User: The target is a Nudix hydrolase domain-containing protein from unclassified Marseilleviridae.

Target sequence: MQAMFVYGQELDTRTDIIRAGVIPFTVQDRKLYFLLGIDRRTRELTDFGGGVKVTDKGPIGGAYRELYEETCKIFGSTVTKEQLKHSLALTNQNTAIFFLRIESAWLDSAEEVFRACQEELREIKKYNELIGVKWVVDRDFELVAFNRRSQCMWKRIQNMLCMNTTWNELRLRLILGPELTNAVKNSWYCLSQSLNDAQKIVSQSCS

Starting binder: MLSLSQLKEILRIVIRKMREFASSSSSSSDSDGSSGKDIRAFANQLEDILDDMSEDDAQVLIRILQRRL

The predicted pose of the binder on its target:
């Protein structure tokens, strides 16, 4: 079961993806913060995700709908499918996890806004999948997602992460995100030549 | 095999070459230089994180760049 990093638009045609989820994140003061759900039944940390329906028309649609429903609509129209198309995703043969950058202003409000929105929707069962949402700062995320002894995170998501990447790879891809994405899309030739040249120069001056 | 200082030197050279490319592209084109702007933005991002980079971070970053290229 091998996973790979892709960008969300590469998943448009992946009809074999049967589960899609989202982990929103933001950057403040050079730290990553991840927004996770707390599962109602197990109390484990999890992404906002679930099964992709035929009506979703693919993993992006599924991820968008699951985020909308499981966060009790807190993001409203501020999150779009277009943003998910440009987001980093980790995928294997049947599952995709999108990492969606959101505004850092949500650090102050997301947990409280979720509580209020869920209370308004409490009579509708699909909005009661979670008991809360929680910000997890980067050092704590490493401990719950990339330490297999931890029981805090839903094992399916933990395994998807720690079996298929490292904390350092994920962290660097998220920190460099928009700039890396744009450079790769528009200027990959320059990047390739620059790296090859630099490696030759440094190798020749070693010894 | 490579030391942290050698890894950082690779990344410094990459940053310099990207900026040189960005300057050359911008001055030779009347289009808004969007390719040059993208490369300059990435070079700036790399420079911002370079000083705090660990050996493991540098190795991982170089690997990421190799795979995307």
């Amino acid at each position: 079961m091998q996973a790979m990093f892709v960008y969300g638009q590469e998943l448009d045609t992946r009809t074999d993806i049967i589960r899609a989820g989202v982990i929103p994140f933001t950057v403040q003061d050079r730290k990553l913060y991840f927004l996770l759900g707390i599962d109602r039944r197990t109390r484990e940390l999890t992404d906002f995700g679930g099964g992709v329906k035929v009506t979703d028309k693919g993993p992006i649609g599924g991820a968008y709908r699951e985020l909308y429903e499981e966060t009790c609509k807190i993001f409203g129209s501020t999150v779009t499918k277009e943003q998910l198309k440009h987001s980093l995703a980790l995928t294997n043969q049947n599952t995709a996890i999108f990492f969606l950058r959101i505004e850092s202003a949500w650090l102050d409000s997301a947990e409280e806004v979720f509580r209020a929105c869920q209370e308004e929707l409490r009579e509708i069962k699909k909005y009661n999948e979670l008991i809360g949402v929680k910000w997890v700062v980067d050092r704590d995320f490493e401990l719950v997602a990339f330490n297999r002894r931890s029981q805090c995170m839903w094992k399916r998501i933990q395994n998807m992460l720690c079996m298929n990447t490292t904390w350092n790879e994920l962290r660097l891809r998220l920190i460099l995100g928009p700039e890396l994405t744009n450079a790769v899309k528009n200027s990959w030739y320059c990047l390739s030549q620059s790296l090859n040249d630099a490696q030759k120069i440094v190798s020749q001056s070693c010894s | 095999m490579l030391s942290l200082s050698q890894l950082k030197e690779i990344l410094r050279i990459v940053i310099r070459k990207m900026r040189e490319f960005a300057s050359s592209s911008s001055s030779s084109s009347d289009s808004d230089g969007s390719s040059g702007k993208d490369i300059r933005a990435f070079a700036n991002q790399l420079e911002d994180i370079l000083d705090d980079m660990s050996e493991d971070d540098a190795q991982v970053l170089i690997r990421i760049l190799q795979r995307r290229l």

Reply: All structures and binding changes here are computed by a model, not measured.

User: What's the verdict on binder mutations serine 35 to isoleucine and arginine 68 to lysine?

Reply: No real change in predicted binding. On helix 2, Ile35 trades a hydrogen bond to target Ser187 for packing against Asn186, while Lys68 in the tail sits closer to target Val184. Neither is kept.

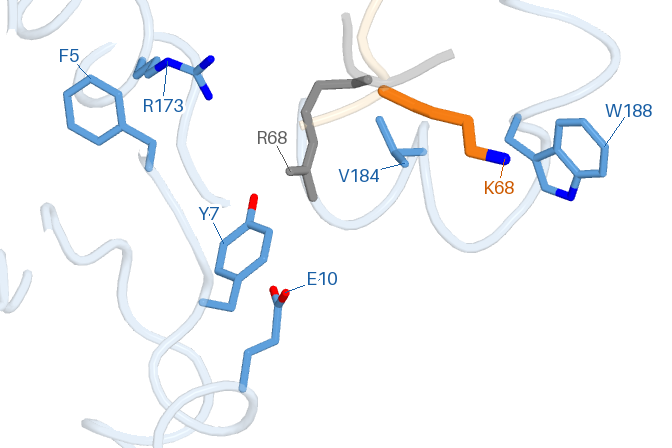
Arginine 68 to lysine near target Val184 and Trp188, with the old side chain gray, the new orange and target residues blue. Throughout, dashed lines are the polar contacts of just the one model drawn; the description keeps to bonds found in a majority of the models.

User: Do leucine 2 to phenylalanine, serine 35 to threonine, phenylalanine 42 to leucine and leucine 69 to tyrosine strengthen or weaken the complex?

Reply: They are predicted to strengthen it. Both previously idle ends engage the target: Phe2 meets Gln199, Val202 and Ser203, and Tyr69 meets Lys185. Those aromatic contacts may outweigh the losses, as Leu42 keeps only target Leu180, Thr35 loses its hydrogen bond, and binder Lys17 loses its salt bridge to target Asp197. All four carry forward.

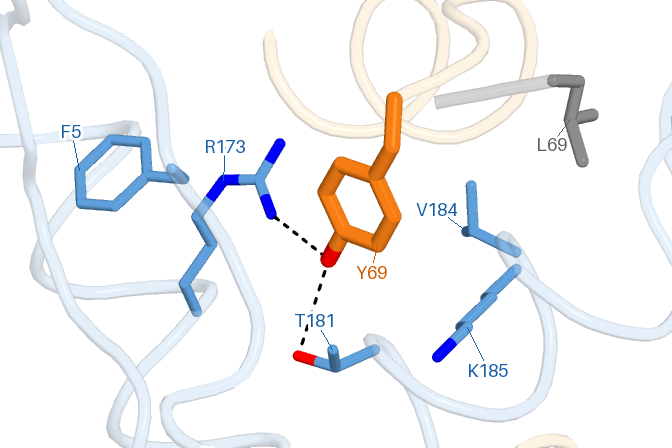
Leucine 69 to tyrosine near target Val184 and Lys185, with the old binder overlaid on the new pose.

User: Evaluate leucine 46 to glutamate with tyrosine 69 to histidine.

Reply: A far worse binder in prediction, with no reliable placement. Leu46 on helix 2 lay against target Leu176, where a charge is plausibly costly, though the tail's tyrosine goes too.

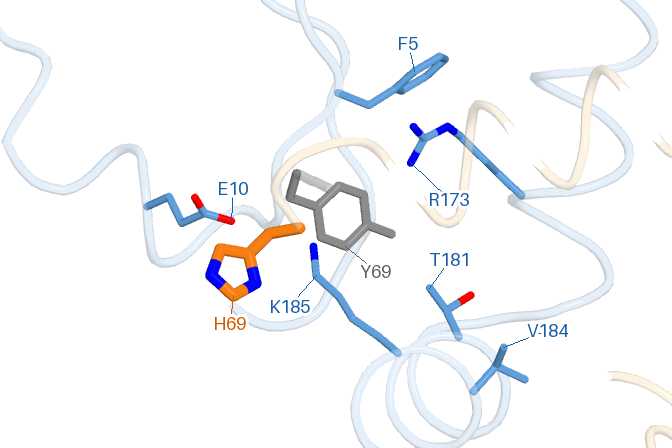
Tyrosine 69 to histidine near target Val184 and Lys185.

User: Do lysine 17 to isoleucine and leucine 42 to isoleucine improve recognition?

Reply: No, predicted recognition worsens sharply, and the pose becomes uncertain. Lys17 on helix 1 touched target Ser194, and Leu42 touched target Leu180. Isoleucine branches near the backbone and may fit either helical site poorly.

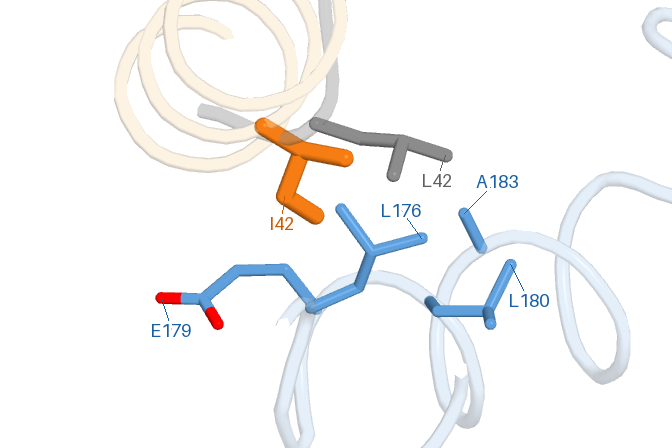
Leucine 42 to isoleucine near target Leu176 and Leu180, overlaid on the earlier pose.

User: Is isoleucine 13 to glutamate with phenylalanine 21 to leucine favorable or unfavorable?

Reply: Unfavorable, the model says. Ile13 covered target Ala198 and Ile201, and Phe21 covered Cys190. Neither replacement holds a contact and the binder shifts, suggesting that helix 1 needs its hydrophobic face.

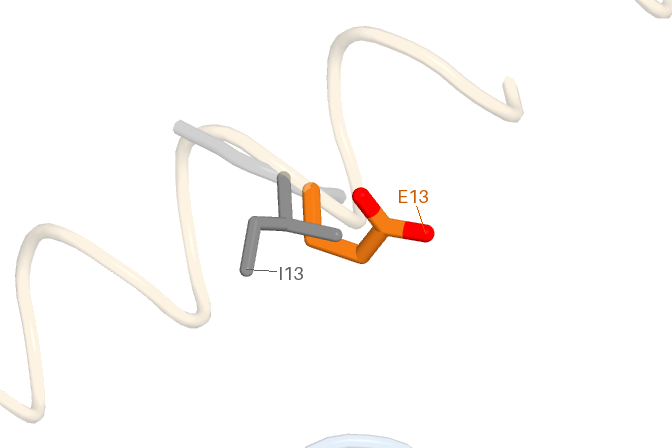
Isoleucine 13 to glutamate, with the old binder overlaid on the new pose and no target residue close enough to draw.

User: What's the verdict on leucine 46 to asparagine and aspartate 56 to glutamate?

Reply: Much weaker predicted binding, without a trustworthy pose. Asp56 on helix 3 only grazed target Asn168, so suspicion falls on putting a polar amide against target Leu176.

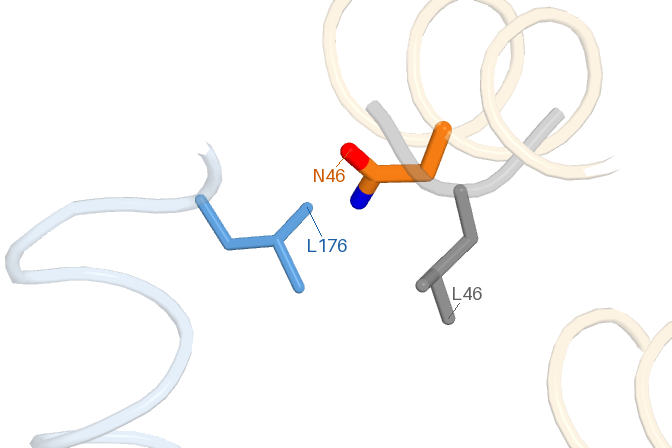
Leucine 46 to asparagine near target Leu176, overlaid on the earlier pose.

User: Do glutamine 6 to tryptophan and glutamine 66 to tyrosine strengthen or weaken the complex?

Reply: They weaken it greatly in the model, which finds no dependable arrangement. Gln6 rested on target Val202, while Gln66 rested on Leu195 and made a backbone hydrogen bond with Trp188. Either ring may be too bulky.

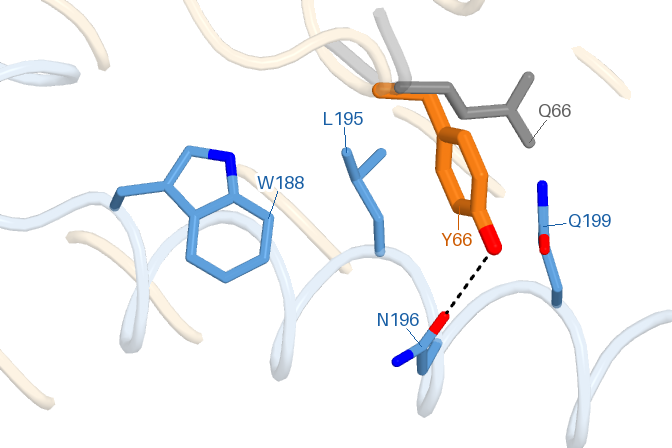
Glutamine 66 to tyrosine near target Trp188 and Leu195.

User: Evaluate isoleucine 10 to glutamate with valine 60 to isoleucine.

Reply: A far worse predicted binder, with its placement unresolved. Ile10 nestled among target Ala198, Gln199 and Val202, where burying a carboxylate is probably expensive. Enlarging Val60 against target Asn168, Glu169 and Leu172 may also contribute.

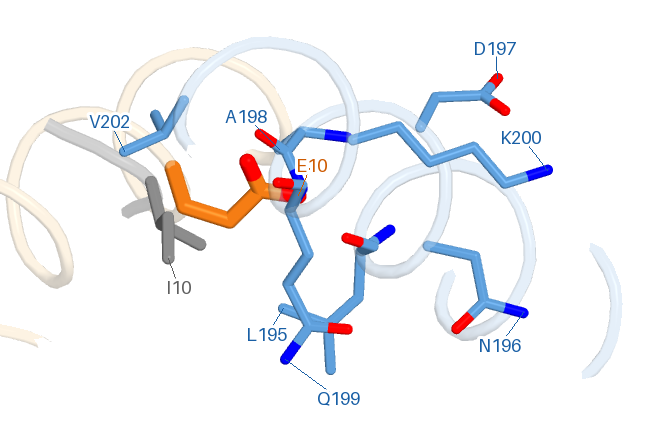
Isoleucine 10 to glutamate near target Ala198, Gln199 and Val202, overlaid on the earlier pose.

User: Do glutamine 45 to lysine and tyrosine 69 to asparagine improve recognition?

Reply: Yes, predicted recognition improves. Lys45 on helix 2 still touches target Leu176, and adds a hydrogen bond to its backbone and a salt bridge to Glu179. Asn69 makes only glancing contacts, so lysine is the likelier cause. Both join the best design so far.

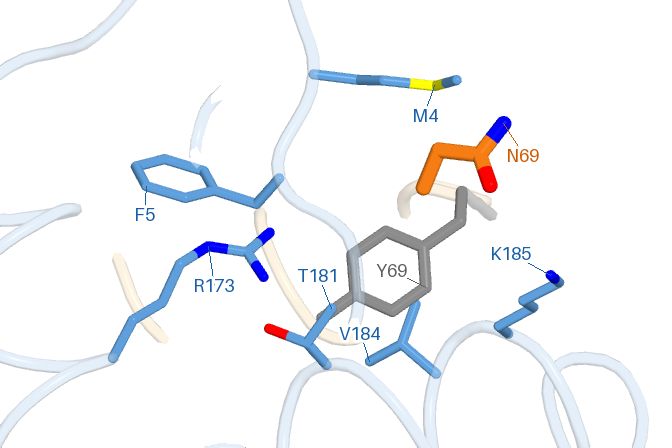
Tyrosine 69 to asparagine near target Met4, Arg173 and Val184.

User: Is isoleucine 39 to leucine with valine 60 to threonine favorable or unfavorable?

Reply: Favorable in prediction, and both stay. Leu39 now brushes target Leu191 as well as Ala183 and Ser187. Thr60 keeps valine's neighbors, and its hydroxyl may suit polar target Asn168 and Glu169, but the contacts hardly explain the gain.

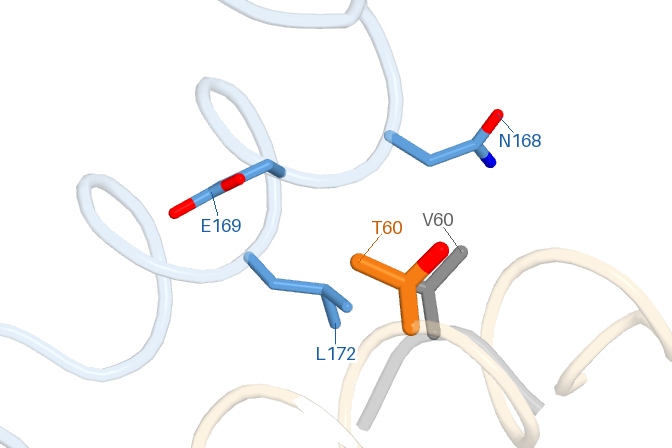
Valine 60 to threonine near target Asn168, Glu169 and Leu172.

User: What's the verdict on aspartate 38 to tryptophan and arginine 68 to alanine?

Reply: Weaker predicted binding. Trp38 on helix 2 escapes a like-charge pairing with target Glu179 and reaches Tyr7 and Ala183, while Ala68 still meets target Trp188. However, hydrogen bonds from binder Asp38 to target Asn182 and binder Gln66 to target Trp188 vanish, perhaps outweighing the extra packing.

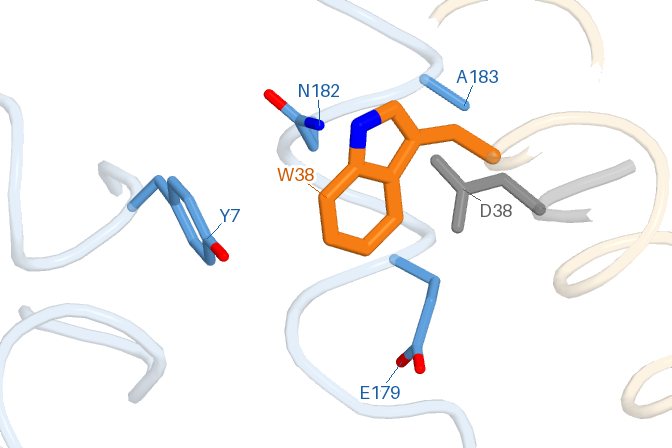
Aspartate 38 to tryptophan near target Tyr7, Glu179 and Asn182.

User: Do leucine 61 to valine and glutamine 66 to glycine strengthen or weaken the complex?

Reply: Neither, in the model. On helix 3, Gly66 loses the bond to target Trp188 and most contact with Leu195. Val61 settles against target Leu172, and new hydrogen bonds to target Asn168 may compensate. The pair is dropped.

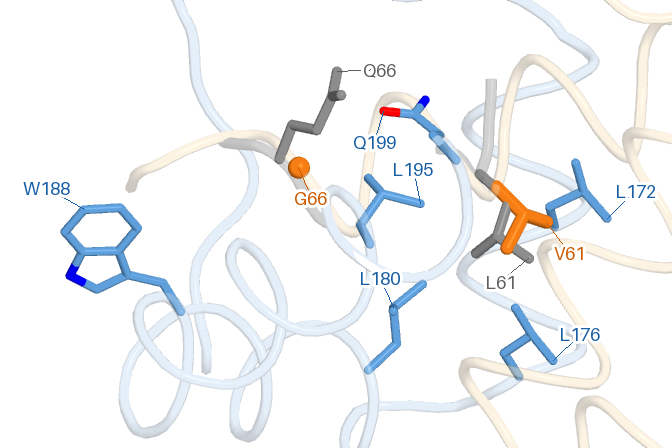
Glutamine 66 to glycine and leucine 61 to valine near target Leu172, Trp188 and Leu195.

User: Evaluate isoleucine 64 to leucine with asparagine 69 to tyrosine.

Reply: A better predicted binder, and both carry forward. Leu64 on helix 3 keeps target Glu169, Arg173 and Leu180 as neighbors. Unlike asparagine, Tyr69 spreads across target Thr181, Val184 and Lys185, a plausible source of the gain.

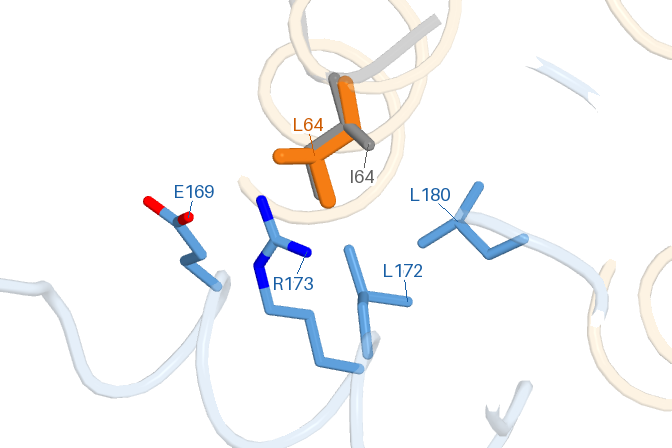
Isoleucine 64 to leucine near target Glu169, Arg173 and Leu180.

User: Do isoleucine 10 to valine, lysine 17 to alanine, leucine 64 to isoleucine and arginine 67 to histidine improve recognition?

Reply: No, predicted recognition worsens greatly. Val10 and Ile64 keep their partners, and His67 exchanges a like-charge neighbor, target Arg173, for a backbone bond with Trp188. Ala17 nearly loses target Ser194, and binder Phe2 leaves target Val202. Helix 1 may loosen, though that scarcely explains so large a drop.

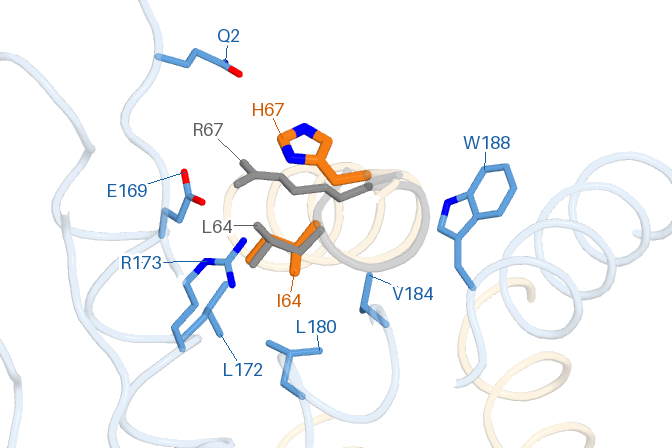
Leucine 64 to isoleucine and arginine 67 to histidine near target Arg173, Leu180 and Trp188.

User: Is aspartate 56 to glycine with glutamine 66 to glycine favorable or unfavorable?

Reply: Neither; it looks neutral in prediction and isn't kept. Position 56 still only skims target Asn168. Gly66 gives up target Leu195 but retains the backbone bond with Trp188, so both side chains seem dispensable.

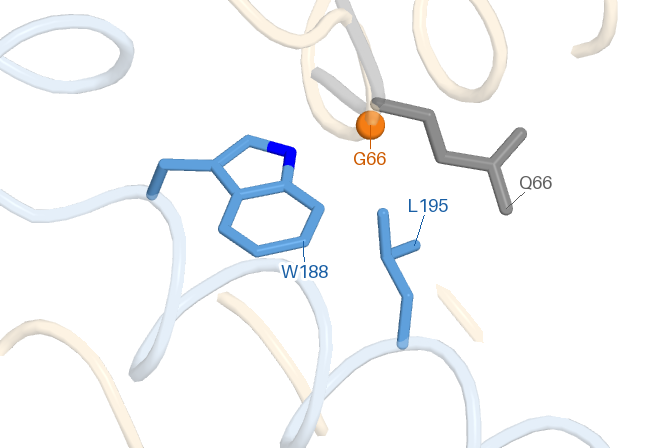
Glutamine 66 to glycine near target Trp188 and Leu195.

User: What's the verdict on leucine 46 to threonine and aspartate 57 to glutamate?

Reply: No real predicted change, so neither stays. Glu57 loses a hydrogen bond to target Asn168 but preserves the salt bridge to Arg171. Thr46 withdraws from target Leu176, which binder Leu61 now covers. That cover, and threonine's methyl group, may explain why it fares better than glutamate or asparagine.

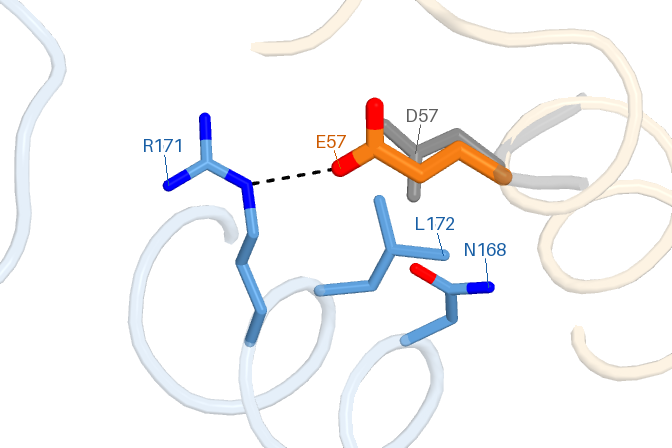
Aspartate 57 to glutamate near target Asn168 and Arg171.

User: Do leucine 39 to phenylalanine and arginine 67 to leucine strengthen or weaken the complex?

Reply: They are predicted to do neither, and aren't kept. Phe39 presses more firmly on target Ala183, Ser187 and Leu191 and reaches Cys190. Leu67 removes the like charge near target Arg173 and makes a backbone bond with Trp188. The contacts don't explain the lack of gain.

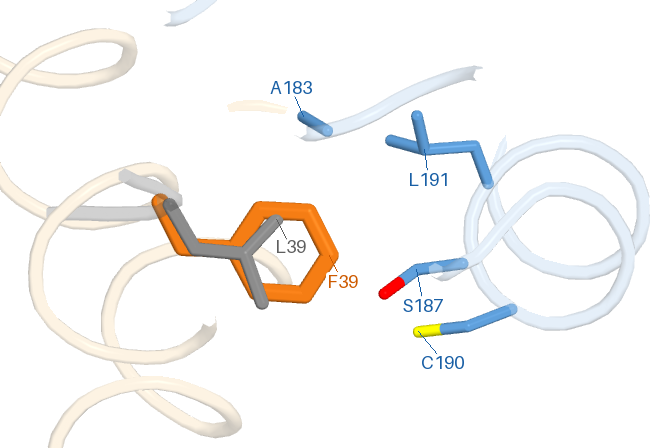
Leucine 39 to phenylalanine near target Ala183, Ser187, Cys190 and Leu191.

User: Which design is best overall, and what does this target want?

Reply: The design from round 13, predicted to bind far better than the start, with a confidently modelled interface. It carries Phe2, Thr35, Leu39, Leu42, Lys45, Thr60 and Leu64, plus Tyr69.

Final binder: MFSLSQLKEILRIVIRKMREFASSSSSSSDSDGSTGKDLRALANKLEDILDDMSEDDAQTLIRLLQRRY

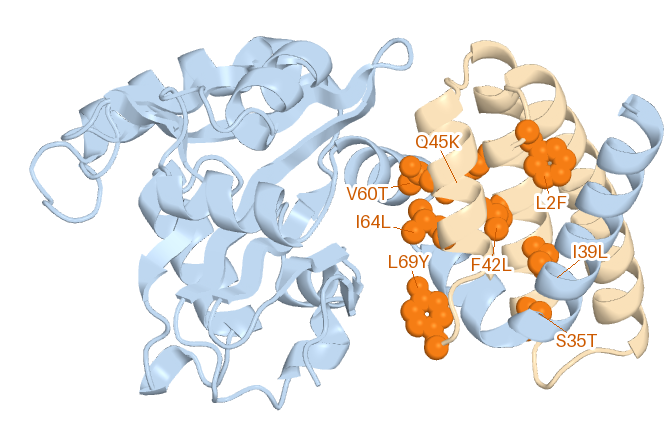
The whole final complex, with the target pale blue, the binder pale orange and side chains that differ from the start as orange spheres.

Because mutations came in groups, individual preferences are inferences. The predictions favor a hydrophobic helix 1 face, with binder Ile10, Ile13, Val14, Met18 and Phe21 along the target helix from Cys190 to Val202, and Lys17 retained beside target Ser194. They also favor aromatic ends: Phe2 near target Val202 and Tyr69 near target Val184.

On helix 2, they favor binder Leu42 and Leu46 over target Leu176 and Leu180, with Lys45 pairing with target Glu179. On helix 3, they favor an acid at 57 for target Arg171, a small polar Thr60, and Leu64 near target Leu180. Binder positions 56 and 66 tolerate glycine.

They disfavor variants with glutamate at binder positions 10, 13 or 46, asparagine at 46, isoleucine or alanine at 17, or large rings at 6, 38 or 66. Extra packing alone does not reliably improve predicted binding.